# Design review: an antibody Fv against a Bacteroidales plasmid stabilisation protein

The target is a plasmid stabilisation system protein from Bacteroidales; the sequence below may be only one domain of it. The binder is an antibody Fv, a heavy variable domain paired with a light one.

Target sequence: MLSIKWSNRAVKEKSDILRYWVKRNGTETYSEKIEAETDKAINLIVENRLIGEKVKNRDNVRRLTVMHDYAIYYTVIKNNLYILSFWDNRQDPERLEL

The site is mostly helical. Leu18 to Asn25 and Glu28 to Lys40 supply most of its surface, Gly26 and Thr27 form the short loop between them, and Met67 adds a point from another loop. It is a strongly charged surface: Glu28, Glu32, Glu35 and Glu37 lie close to Arg19, Lys23, Lys33 and Lys40, with small greasy patches at Leu18 and Val22.

Starting binder, heavy then light: VH: EVQLVESGGALVQPGRSLRLSCAASGFTFSTSSLHWVRQAPGKGLEWVSGIIQKYNWIGYADSVKGRFTISRDNAKNSLYLQVNSLRAEDTALYYCVKKERLPIPGSGSLGRLKYWGQGTLVTVSS VL: DIVMTQFPLSLPVTPGEPASISCRSSQSLLFDGDDNFLDWYLQKPGQSPQLLIYLASNRLSGVPDRFSGSGSGTDFTLKISRVEAEDVGVYYCMQDKKGYTFGQGTRLEIK

The predicted pose of the binder on its target:
Amino acid sequence: MLSIKWSNRAVKEKSDILRYWVKRNGTETYSEKIEAETDKAINLIVENRLIGEKVKNRDNVRRLTVMHDYAIYYTVIKNNLYILSFWDNRQDPERLEL
Amino acid sequence: EVQLVESGGALVQPGRSLRLSCAASGFTFSTSSLHWVRQAPGKGLEWVSGIIQKYNWIGYADSVKGRFTISRDNAKNSLYLQVNSLRAEDTALYYCVKKERLPIPGSGSLGRLKYWGQGTLVTVSS
Amino acid sequence: DIVMTQFPLSLPVTPGEPASISCRSSQSLLFDGDDNFLDWYLQKPGQSPQLLIYLASNRLSGVPDRFSGSGSGTDFTLKISRVEAEDVGVYYCMQDKKGYTFGQGTRLEIK
């Protein structure tokens, strides 16, 4: 079973997105839904490491969409699943630094 | 067992202030989503304010903004509502309410307003 | 703001008969094609509100199976298949898609 490891960047990116929506909506429900769908996506990756789309020009990096607007960028090395970025797809893709 | 016990309600004149308290036990207080909901006598439910440490968020209903202040003391496992400049329409039973994560079909969970105290009565009358 | 409207406001029912309570929201409560951010509560006489149904159709553990919730988007229904004396009270719907808003309540009474 894979050990899940979040980069500091991915933690911050997700936290910023979740806090934005709580402030905008005045409730945490949408942010909780994002977290639930993220957990589902991570479980899918644990079950099938190749489920995500290969990232062009990045060795051993894949992305899996979470809902319509977000993506998990990840790599698997030995028995570790590394979450490299939690990305808002509406951002300029040129800003993504893996 | 989750317990929420409100106190601090009283009969007061318009323009006065009170501090409502909610003593909590049976759960991890510092990470919980905690809210105040009020019910005027013979009337329906109205959300008043909420505090969520996880998201660094505090919210207020428009009817109380600028007059009410929510706070928490994690060392005392207590939620507070400072209610200032009280008006007759603030007369209500004030409930302390905690979200609880409940399972959803498939997998995962979402927080729902599940645990309610017995309430503390604020009466604003001249 | 999302306005929640309940119908009827008063519902006298003969024990053993079904009851149906409607809740309408001014905006869709459906999120991303999946969940509706709508809960149902019962407030029995002299008691605090208790959660019955969450996310439109999920029965909370311990709630009798005579209670069911249905609907999607803007129109929701709480049904009690056979009303019992202990079901007396005021029923509220609540949305939390944007802010927290309760319906005005439906008083269920035994006639």

Binder residues carry the prefix H: or L:, and residues without a prefix belong to the target. Numbering runs sequentially along each chain, so it will not match standard antibody schemes. No binding was measured here: the interfaces were generated by a model, and the effect of each change on binding was predicted by scoring those modelled interfaces.

In the starting model, the heavy chain faced the acidic side of the site. H:Lys54 formed a salt bridge with Glu35, H:Lys99 with Glu28 and H:Arg101 with Glu32, while H:Tyr55 covered Leu18 and Val22. The light chain met the loop and Lys33, with L:Asp34 and L:Asp35 both pairing with that lysine. Each round below was compared with the reference, meaning the best design up to that point.

## Round 1. H:S107Y

The predicted outcome for H:S107Y, with the starting design as the point of comparison, was a wash, and the reference stayed as it was. H:Ser107, in the third heavy-chain loop (CDR-H3), had made only marginal contact with Lys40. Tyrosine lay properly against that lysine. Elsewhere, the salt bridge from L:Asp34 to Lys33 disappeared, while the backbone of L:Phe31 gained a hydrogen bond to Lys33. The new contact at Lys40 may simply have been worth little, as the chain of a lysine is flexible.

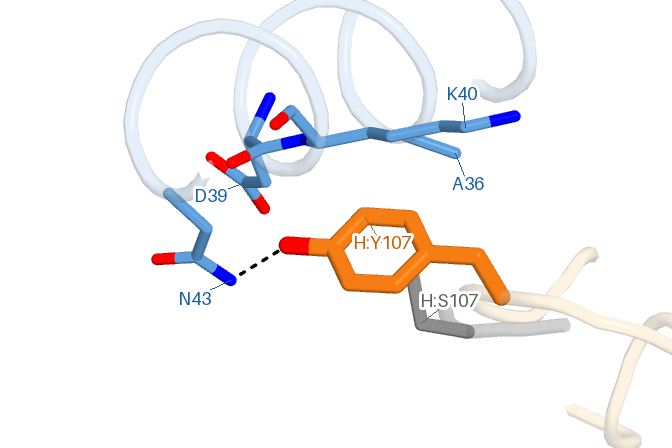
Close-up of H:S107Y, with target residues Ala36, Asp39, Lys40 and Asn43 drawn; the old side chain is gray, the new one orange and the target's residues blue. The close-ups each come from a single predicted structure, whose polar contacts are dashed; only those that persist from model to model count as bonds in the text.

## Round 2. L:F31L + L:F37W

With L:F31L + L:F37W adopted, the binder was predicted to bind the target about as before, so the reference did not move. Both positions are in the first light-chain loop (CDR-L1). Residue 31 lay against Tyr30 as phenylalanine and still did as leucine; residue 37 lay against Thr29 as phenylalanine and still did as tryptophan. H:Leu110 lost its contact with Lys33, and L:Asp96 lost its packing against Thr29. One plausible reading is that greasy side chains of different sizes can fill these two places. Because the changes came together, a small gain from one could have hidden a small loss from the other.

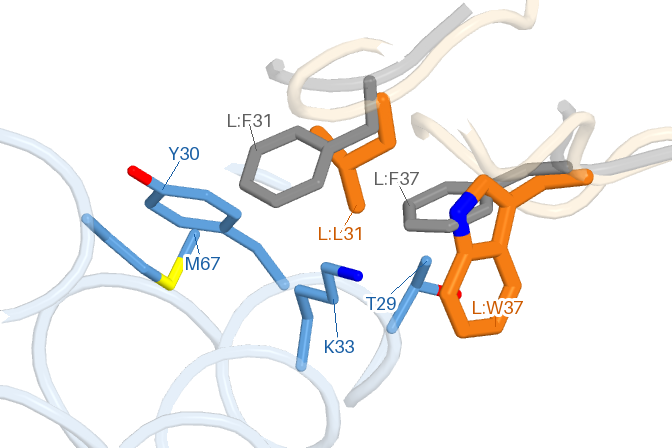
Close-up of L:F31L and L:F37W, with target residues Thr29, Tyr30, Lys33 and Met67 drawn.

## Round 3. H:N56Y + H:K99L

Should H:N56Y + H:K99L be adopted, the prediction was that the target would be held far more weakly. The pair was dropped. H:Asn56, in the second heavy-chain loop (CDR-H2), had only grazed Arg19. H:Lys99, in CDR-H3, had done much more, lying against Glu28 and forming a salt bridge with it. The model gave no reliable placement for the double variant, so its new contacts cannot be read. Leucine has no charge to offer Glu28, which may account for much of the loss, but this round alone could not separate the two changes.

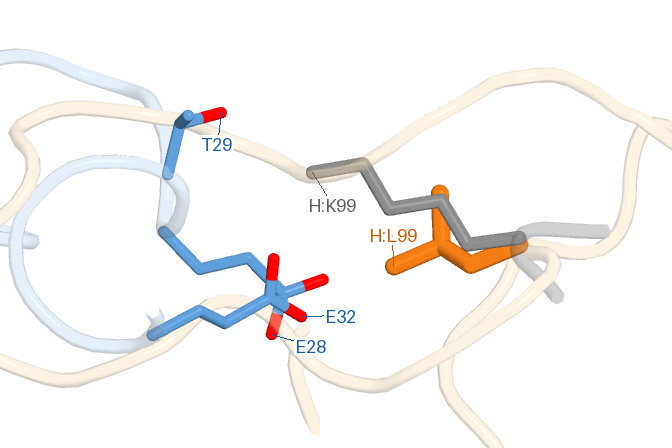
Close-up of H:K99L, the variant laid onto the earlier design's pose, with target residues Glu28, Thr29 and Glu32 drawn.

## Round 4. H:S107T

The predicted outcome for H:S107T, against the unchanged starting design, was a wash, and the change was not carried forward. H:Ser107 had little contact with Lys40 to begin with, and threonine had no lasting contact with the target at all. L:Asp34 lost its salt bridge with Lys33 and also moved out of the neighborhood of Glu37, whose like charge would have repelled it. Those two effects may roughly have cancelled.

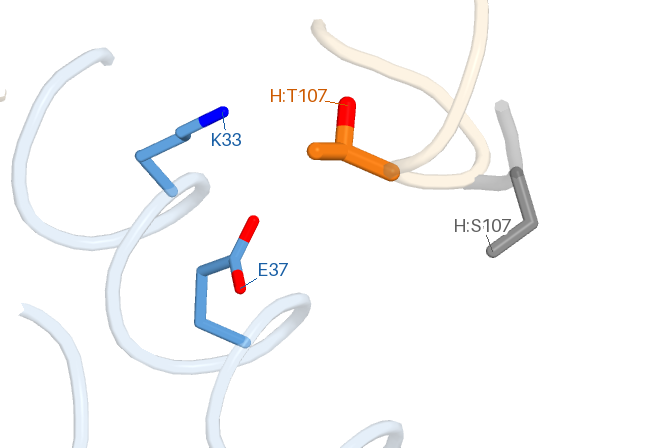
Close-up of H:S107T, the old binder laid onto the new pose, with target residues Lys33 and Glu37 drawn.

## Round 5. H:W57Y

Once H:W57Y was adopted, the binder was predicted to bind the target more tightly, a plain gain, and the variant became the new reference. H:Trp57, in CDR-H2, had lain against Val22 and Gly26. Tyrosine kept both contacts and added Lys23. H:Ile52 also gained contact with Thr27, and H:Arg101 now lay against Glu32 as well as pairing with it. Tyrosine keeps an aromatic ring but is smaller and more polar than tryptophan, which may suit a patch where a valine sits beside a lysine.

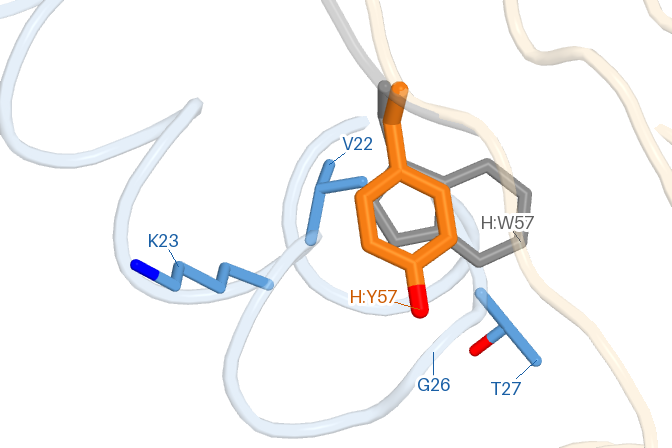
Close-up of H:W57Y, with target residues Val22, Lys23, Gly26 and Thr27 drawn.

## Round 6. H:K99N

Should H:K99N be adopted, the target was predicted to be held far more weakly than by the H:Tyr57 reference, which was therefore kept. This time the change at H:Lys99 stood alone. The lysine's packing and salt bridge with Glu28 were again at stake, and again the model found no dependable placement for the variant. Asparagine is polar but uncharged, so the likely reason is the loss of a positive charge facing Glu28. The result shows that a change at this position is enough by itself for a large predicted loss, though it does not clear H:N56Y of a part in round 3.

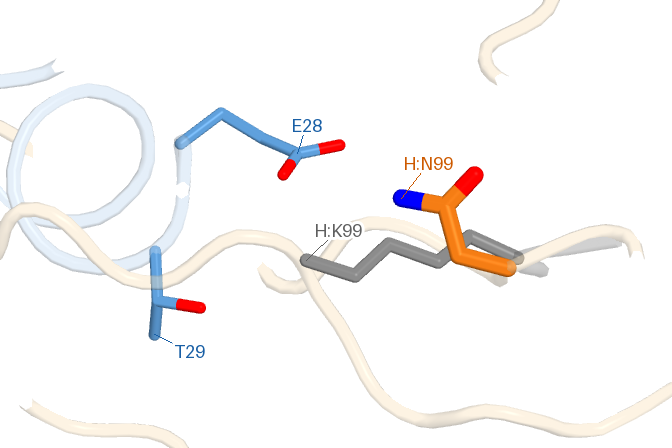
Close-up of H:K99N, the variant laid onto the earlier design's pose, with target residues Glu28 and Thr29 drawn.

## Round 7. H:Y57V

The predicted outcome for H:Y57V, with the same reference as the point of comparison, was a plain loss, and tyrosine stayed. H:Tyr57 had touched Val22, Lys23 and Gly26; valine kept only Val22. H:Ile52 picked up a contact with Val22, which evidently did not make up the difference in the prediction. Valine is probably too small to cover the patch that the aromatic ring had covered.

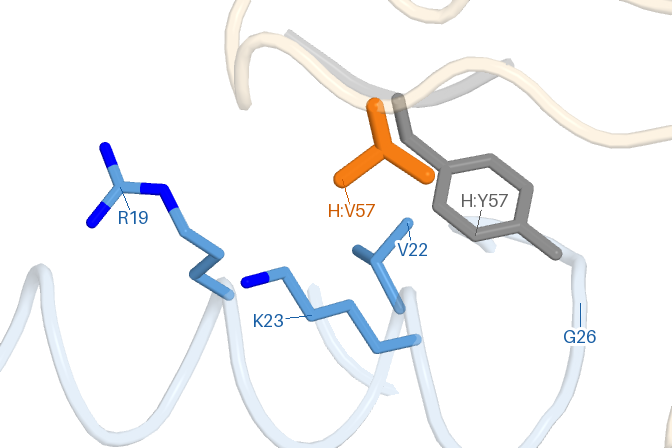
Close-up of H:Y57V, with target residues Arg19, Val22, Lys23 and Gly26 drawn.

## Round 8. H:Y55T

With H:Y55T adopted, the binder was predicted to bind the target far more loosely, and the reference was retained. H:Tyr55, in CDR-H2, had reached across Leu18, Arg19, Val22, Glu28 and Ser31 and formed a hydrogen bond with Glu35. Threonine still met Leu18, Arg19 and Val22, but the contacts with Glu28 and Ser31 and the hydrogen bond were gone. H:Lys99 gained a salt bridge with Glu32, while H:Arg101 lost its packing there. The likely reason is size: threonine is too short to span the same stretch of helix.

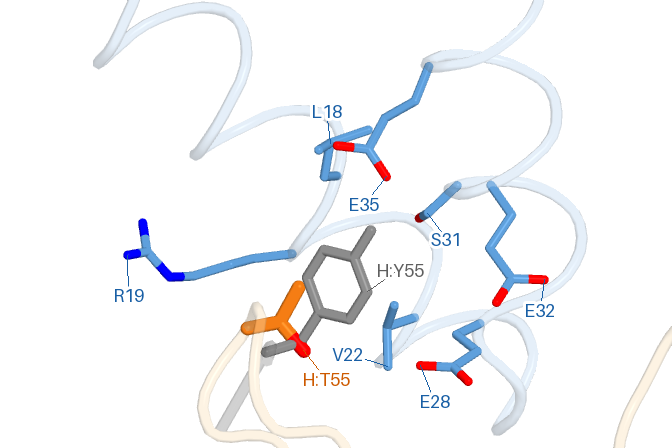
Close-up of H:Y55T, with target residues Leu18, Arg19, Val22, Glu28, Ser31, Glu32 and Glu35 drawn.

## Round 9. L:F31W

Should L:F31W be adopted, the target was predicted to be held about equally tightly, so the reference was left alone. L:Phe31 had lain against Tyr30. Tryptophan did the same, and added contacts with Trp21 and Asn25 plus a hydrogen bond to Tyr30. On contacts alone this looks like an improvement, and nothing in the model explains why the prediction did not follow. It is a useful reminder that a longer list of contacts need not mean better predicted binding.

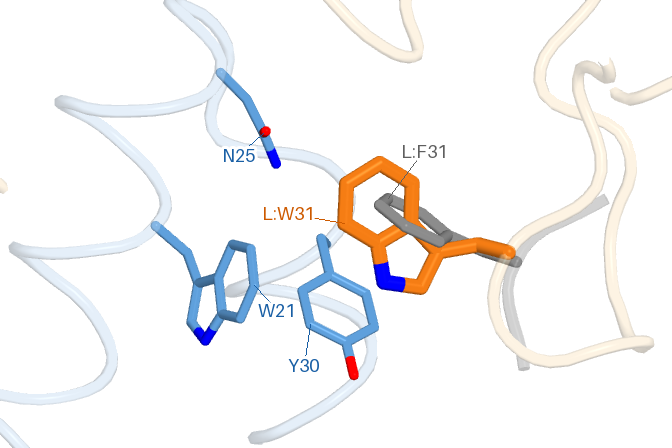
Close-up of L:F31W, with target residues Trp21, Asn25 and Tyr30 drawn.

## Round 10. L:D32N + L:Y100H

The predicted outcome for L:D32N + L:Y100H, measured against the H:Tyr57 reference, was a plain gain, and the pair became the new reference. L:Asp32, in CDR-L1, had lain against Met67 with its negative charge close to that of Asp69. Asparagine removed the like charge but made only slight contact with Met67. L:Tyr100, in the third light-chain loop (CDR-L3), had lain against Thr27 and formed a hydrogen bond with Glu28; histidine kept the packing and formed its hydrogen bond with Thr27 instead.

Around them, H:Lys99 gained a hydrogen bond to Thr27, H:Arg112 gained one to Thr29, and L:Phe31 reached Lys33, while the backbone hydrogen bond from L:Asp96 to Thr27 was lost. Relief of the repulsion near Asp69 may have helped, but the two changes were never tested apart, so neither can be given the credit.

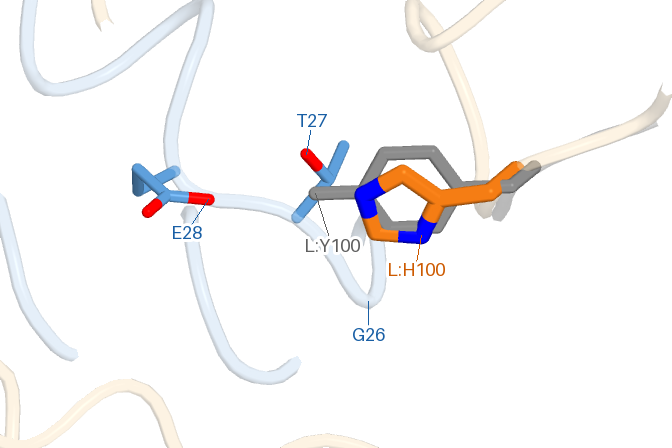
Close-up of L:Y100H, with target residues Gly26, Thr27 and Glu28 drawn.

## Round 11. H:S107N

With H:S107N adopted, the binder was predicted to bind the target as before, and the round 10 design remained the reference. H:Ser107 still made only slight contact with Lys40, and asparagine made none that lasted. Tyrosine, threonine and asparagine had now all left the prediction about level, which suggests that this position sits too far to the side of the main contacts to matter much.

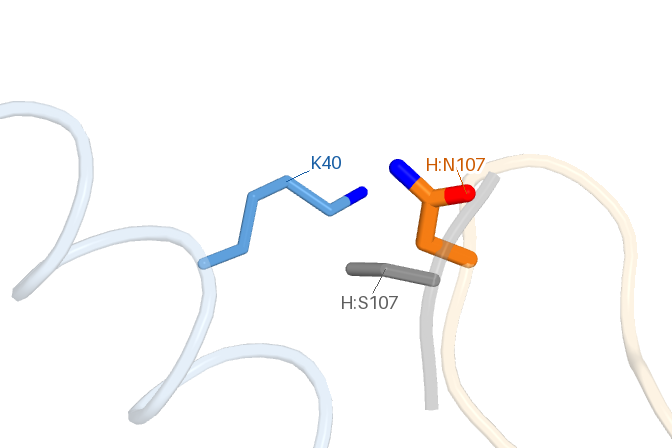
Close-up of H:S107N, with target residue Lys40 drawn.

## Round 12. H:Y57I

Should H:Y57I be adopted, the target was predicted to be held far more weakly, and H:Tyr57 was kept. Isoleucine held on to Val22 and Lys23 but lost Gly26. The backbone of H:Tyr55 gained a hydrogen bond to Arg19, and the hydrogen bond from L:His100 to Thr27 was lost. As with valine, the likely reason is the missing aromatic ring, although the modest change in contacts does not explain why the predicted loss was so large.

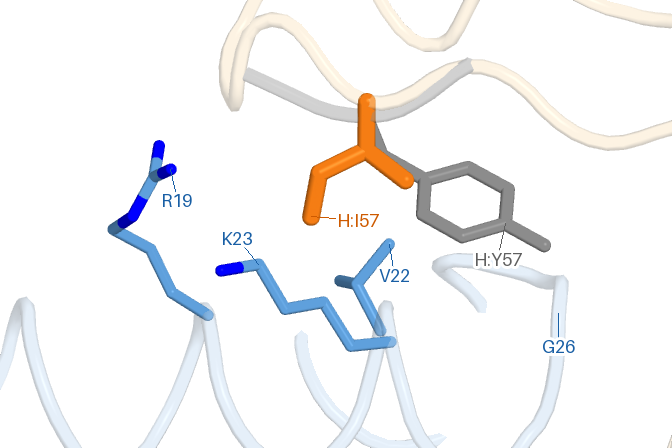
Close-up of H:Y57I, with target residues Arg19, Val22, Lys23 and Gly26 drawn.

## Round 13. L:F31V

The predicted outcome for L:F31V, with the round 10 design as the point of comparison, was a plain gain, and valine was carried forward into a new reference. L:Phe31 had touched Tyr30, Lys33 and Met67; valine kept only Tyr30. In exchange, L:Asn32 now lay against Met67, L:Asp34 regained its salt bridge with Lys33, and L:Asp35 lay against that lysine too. H:Arg112 lost its hydrogen bond to Thr29. A smaller side chain may have left room for these neighbors. The reason remains uncertain, because losing the L:Asp34 salt bridge in rounds 1 and 4 had brought no clear penalty.

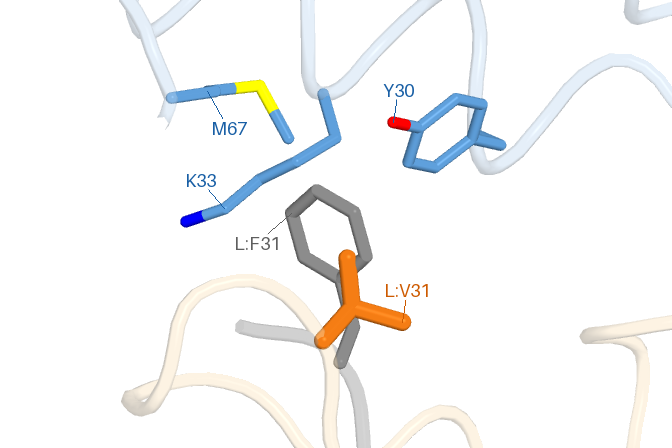
Close-up of L:F31V, with target residues Tyr30, Lys33 and Met67 drawn.

## Round 14. L:D96R

With L:D96R adopted, the binder was predicted to bind the target more loosely, a plain loss, and the reference kept its aspartate. L:Asp96, in CDR-L3, had lain against Thr29 and formed a hydrogen bond with it. Arginine still lay there, but the hydrogen bond now came from its backbone. H:Lys99 and L:His100 each lost a hydrogen bond to Thr27, while H:Lys99 gained a salt bridge with Glu32. Swapping a short acidic side chain for a long basic one probably disturbed the contacts around the loop.

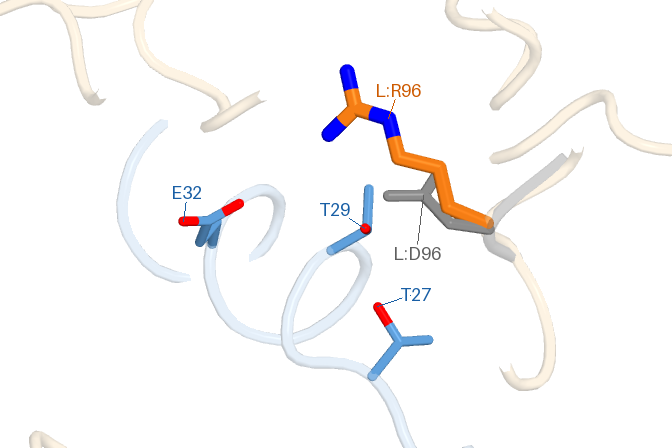
Close-up of L:D96R, with target residues Thr27, Thr29 and Glu32 drawn.

## Round 15. H:Y57W

Should H:Y57W be adopted, the target was predicted to be held about equally tightly, so the reference stayed with tyrosine. This change restored the starting residue in the improved design. Tryptophan lay against Val22 and Gly26 but not Lys23, the same difference seen in round 5. There, tyrosine had been predicted to be better; here, the two were level. Both are aromatic, which may be what matters most, and the contacts do not show why the earlier advantage faded.

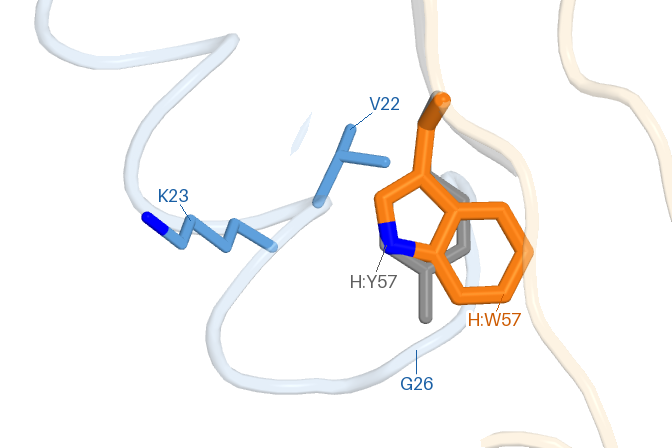
Close-up of H:Y57W, with target residues Val22, Lys23 and Gly26 drawn.

## The final design

The best design was the reference from round 13, which carries H:W57Y, L:D32N, L:Y100H and L:F31V. It was predicted to bind far better than the starting design, and its modelled interface is a confident one.

Final binder, heavy then light: VH: EVQLVESGGALVQPGRSLRLSCAASGFTFSTSSLHWVRQAPGKGLEWVSGIIQKYNYIGYADSVKGRFTISRDNAKNSLYLQVNSLRAEDTALYYCVKKERLPIPGSGSLGRLKYWGQGTLVTVSS VL: DIVMTQFPLSLPVTPGEPASISCRSSQSLLVNGDDNFLDWYLQKPGQSPQLLIYLASNRLSGVPDRFSGSGSGTDFTLKISRVEAEDVGVYYCMQDKKGHTFGQGTRLEIK

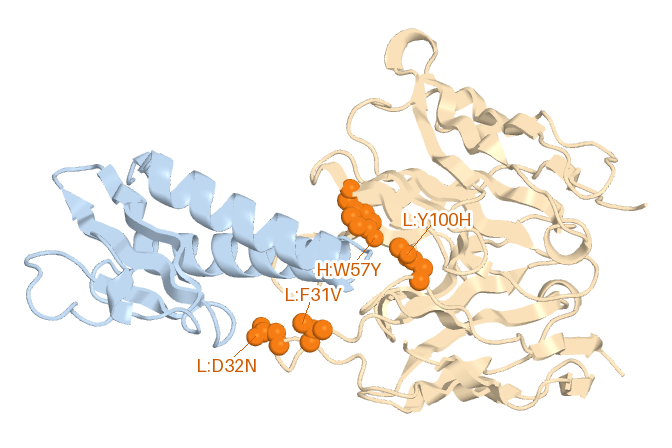
The whole final complex, with the target in pale blue, the binder in pale orange and the side chains that differ from the start shown as orange spheres.

## What this target wants from a binder

The predictions favor a positively charged side chain opposite Glu28. H:Lys99 fills that role, and the neutral asparagine was predicted to be far worse there; leucine was too, though only alongside a second change. H:Lys54 and H:Arg101 make similar pairings with Glu35 and Glu32, but neither was varied, so their importance is inferred from the model alone.

Along the first helix, the predictions favor large aromatic side chains. H:Tyr55 spans Leu18, Val22 and Glu28 and reaches Glu35, and cutting it back to threonine was heavily penalized. At H:57, next to Val22 and Gly26, tyrosine or tryptophan is favored, with tyrosine ahead in one comparison and level in the other. Valine and isoleucine are best avoided there.

Around the Thr27 and Thr29 loop, the light chain seems to do best with compact polar groups. Aspartate at L:96 was favored over arginine. Histidine at L:100 and asparagine at L:32 came in together with a predicted gain, so they are best kept as a pair until each is tested alone. At L:31, beside Tyr30, valine was favored over phenylalanine in the later design. Tryptophan brought no gain in an earlier one, nor did leucine when paired with another change, so the preference for valine may depend on its surroundings.

H:107 appears to be free. Four different residues there gave much the same prediction, so it offers little leverage on binding and could be chosen for other reasons.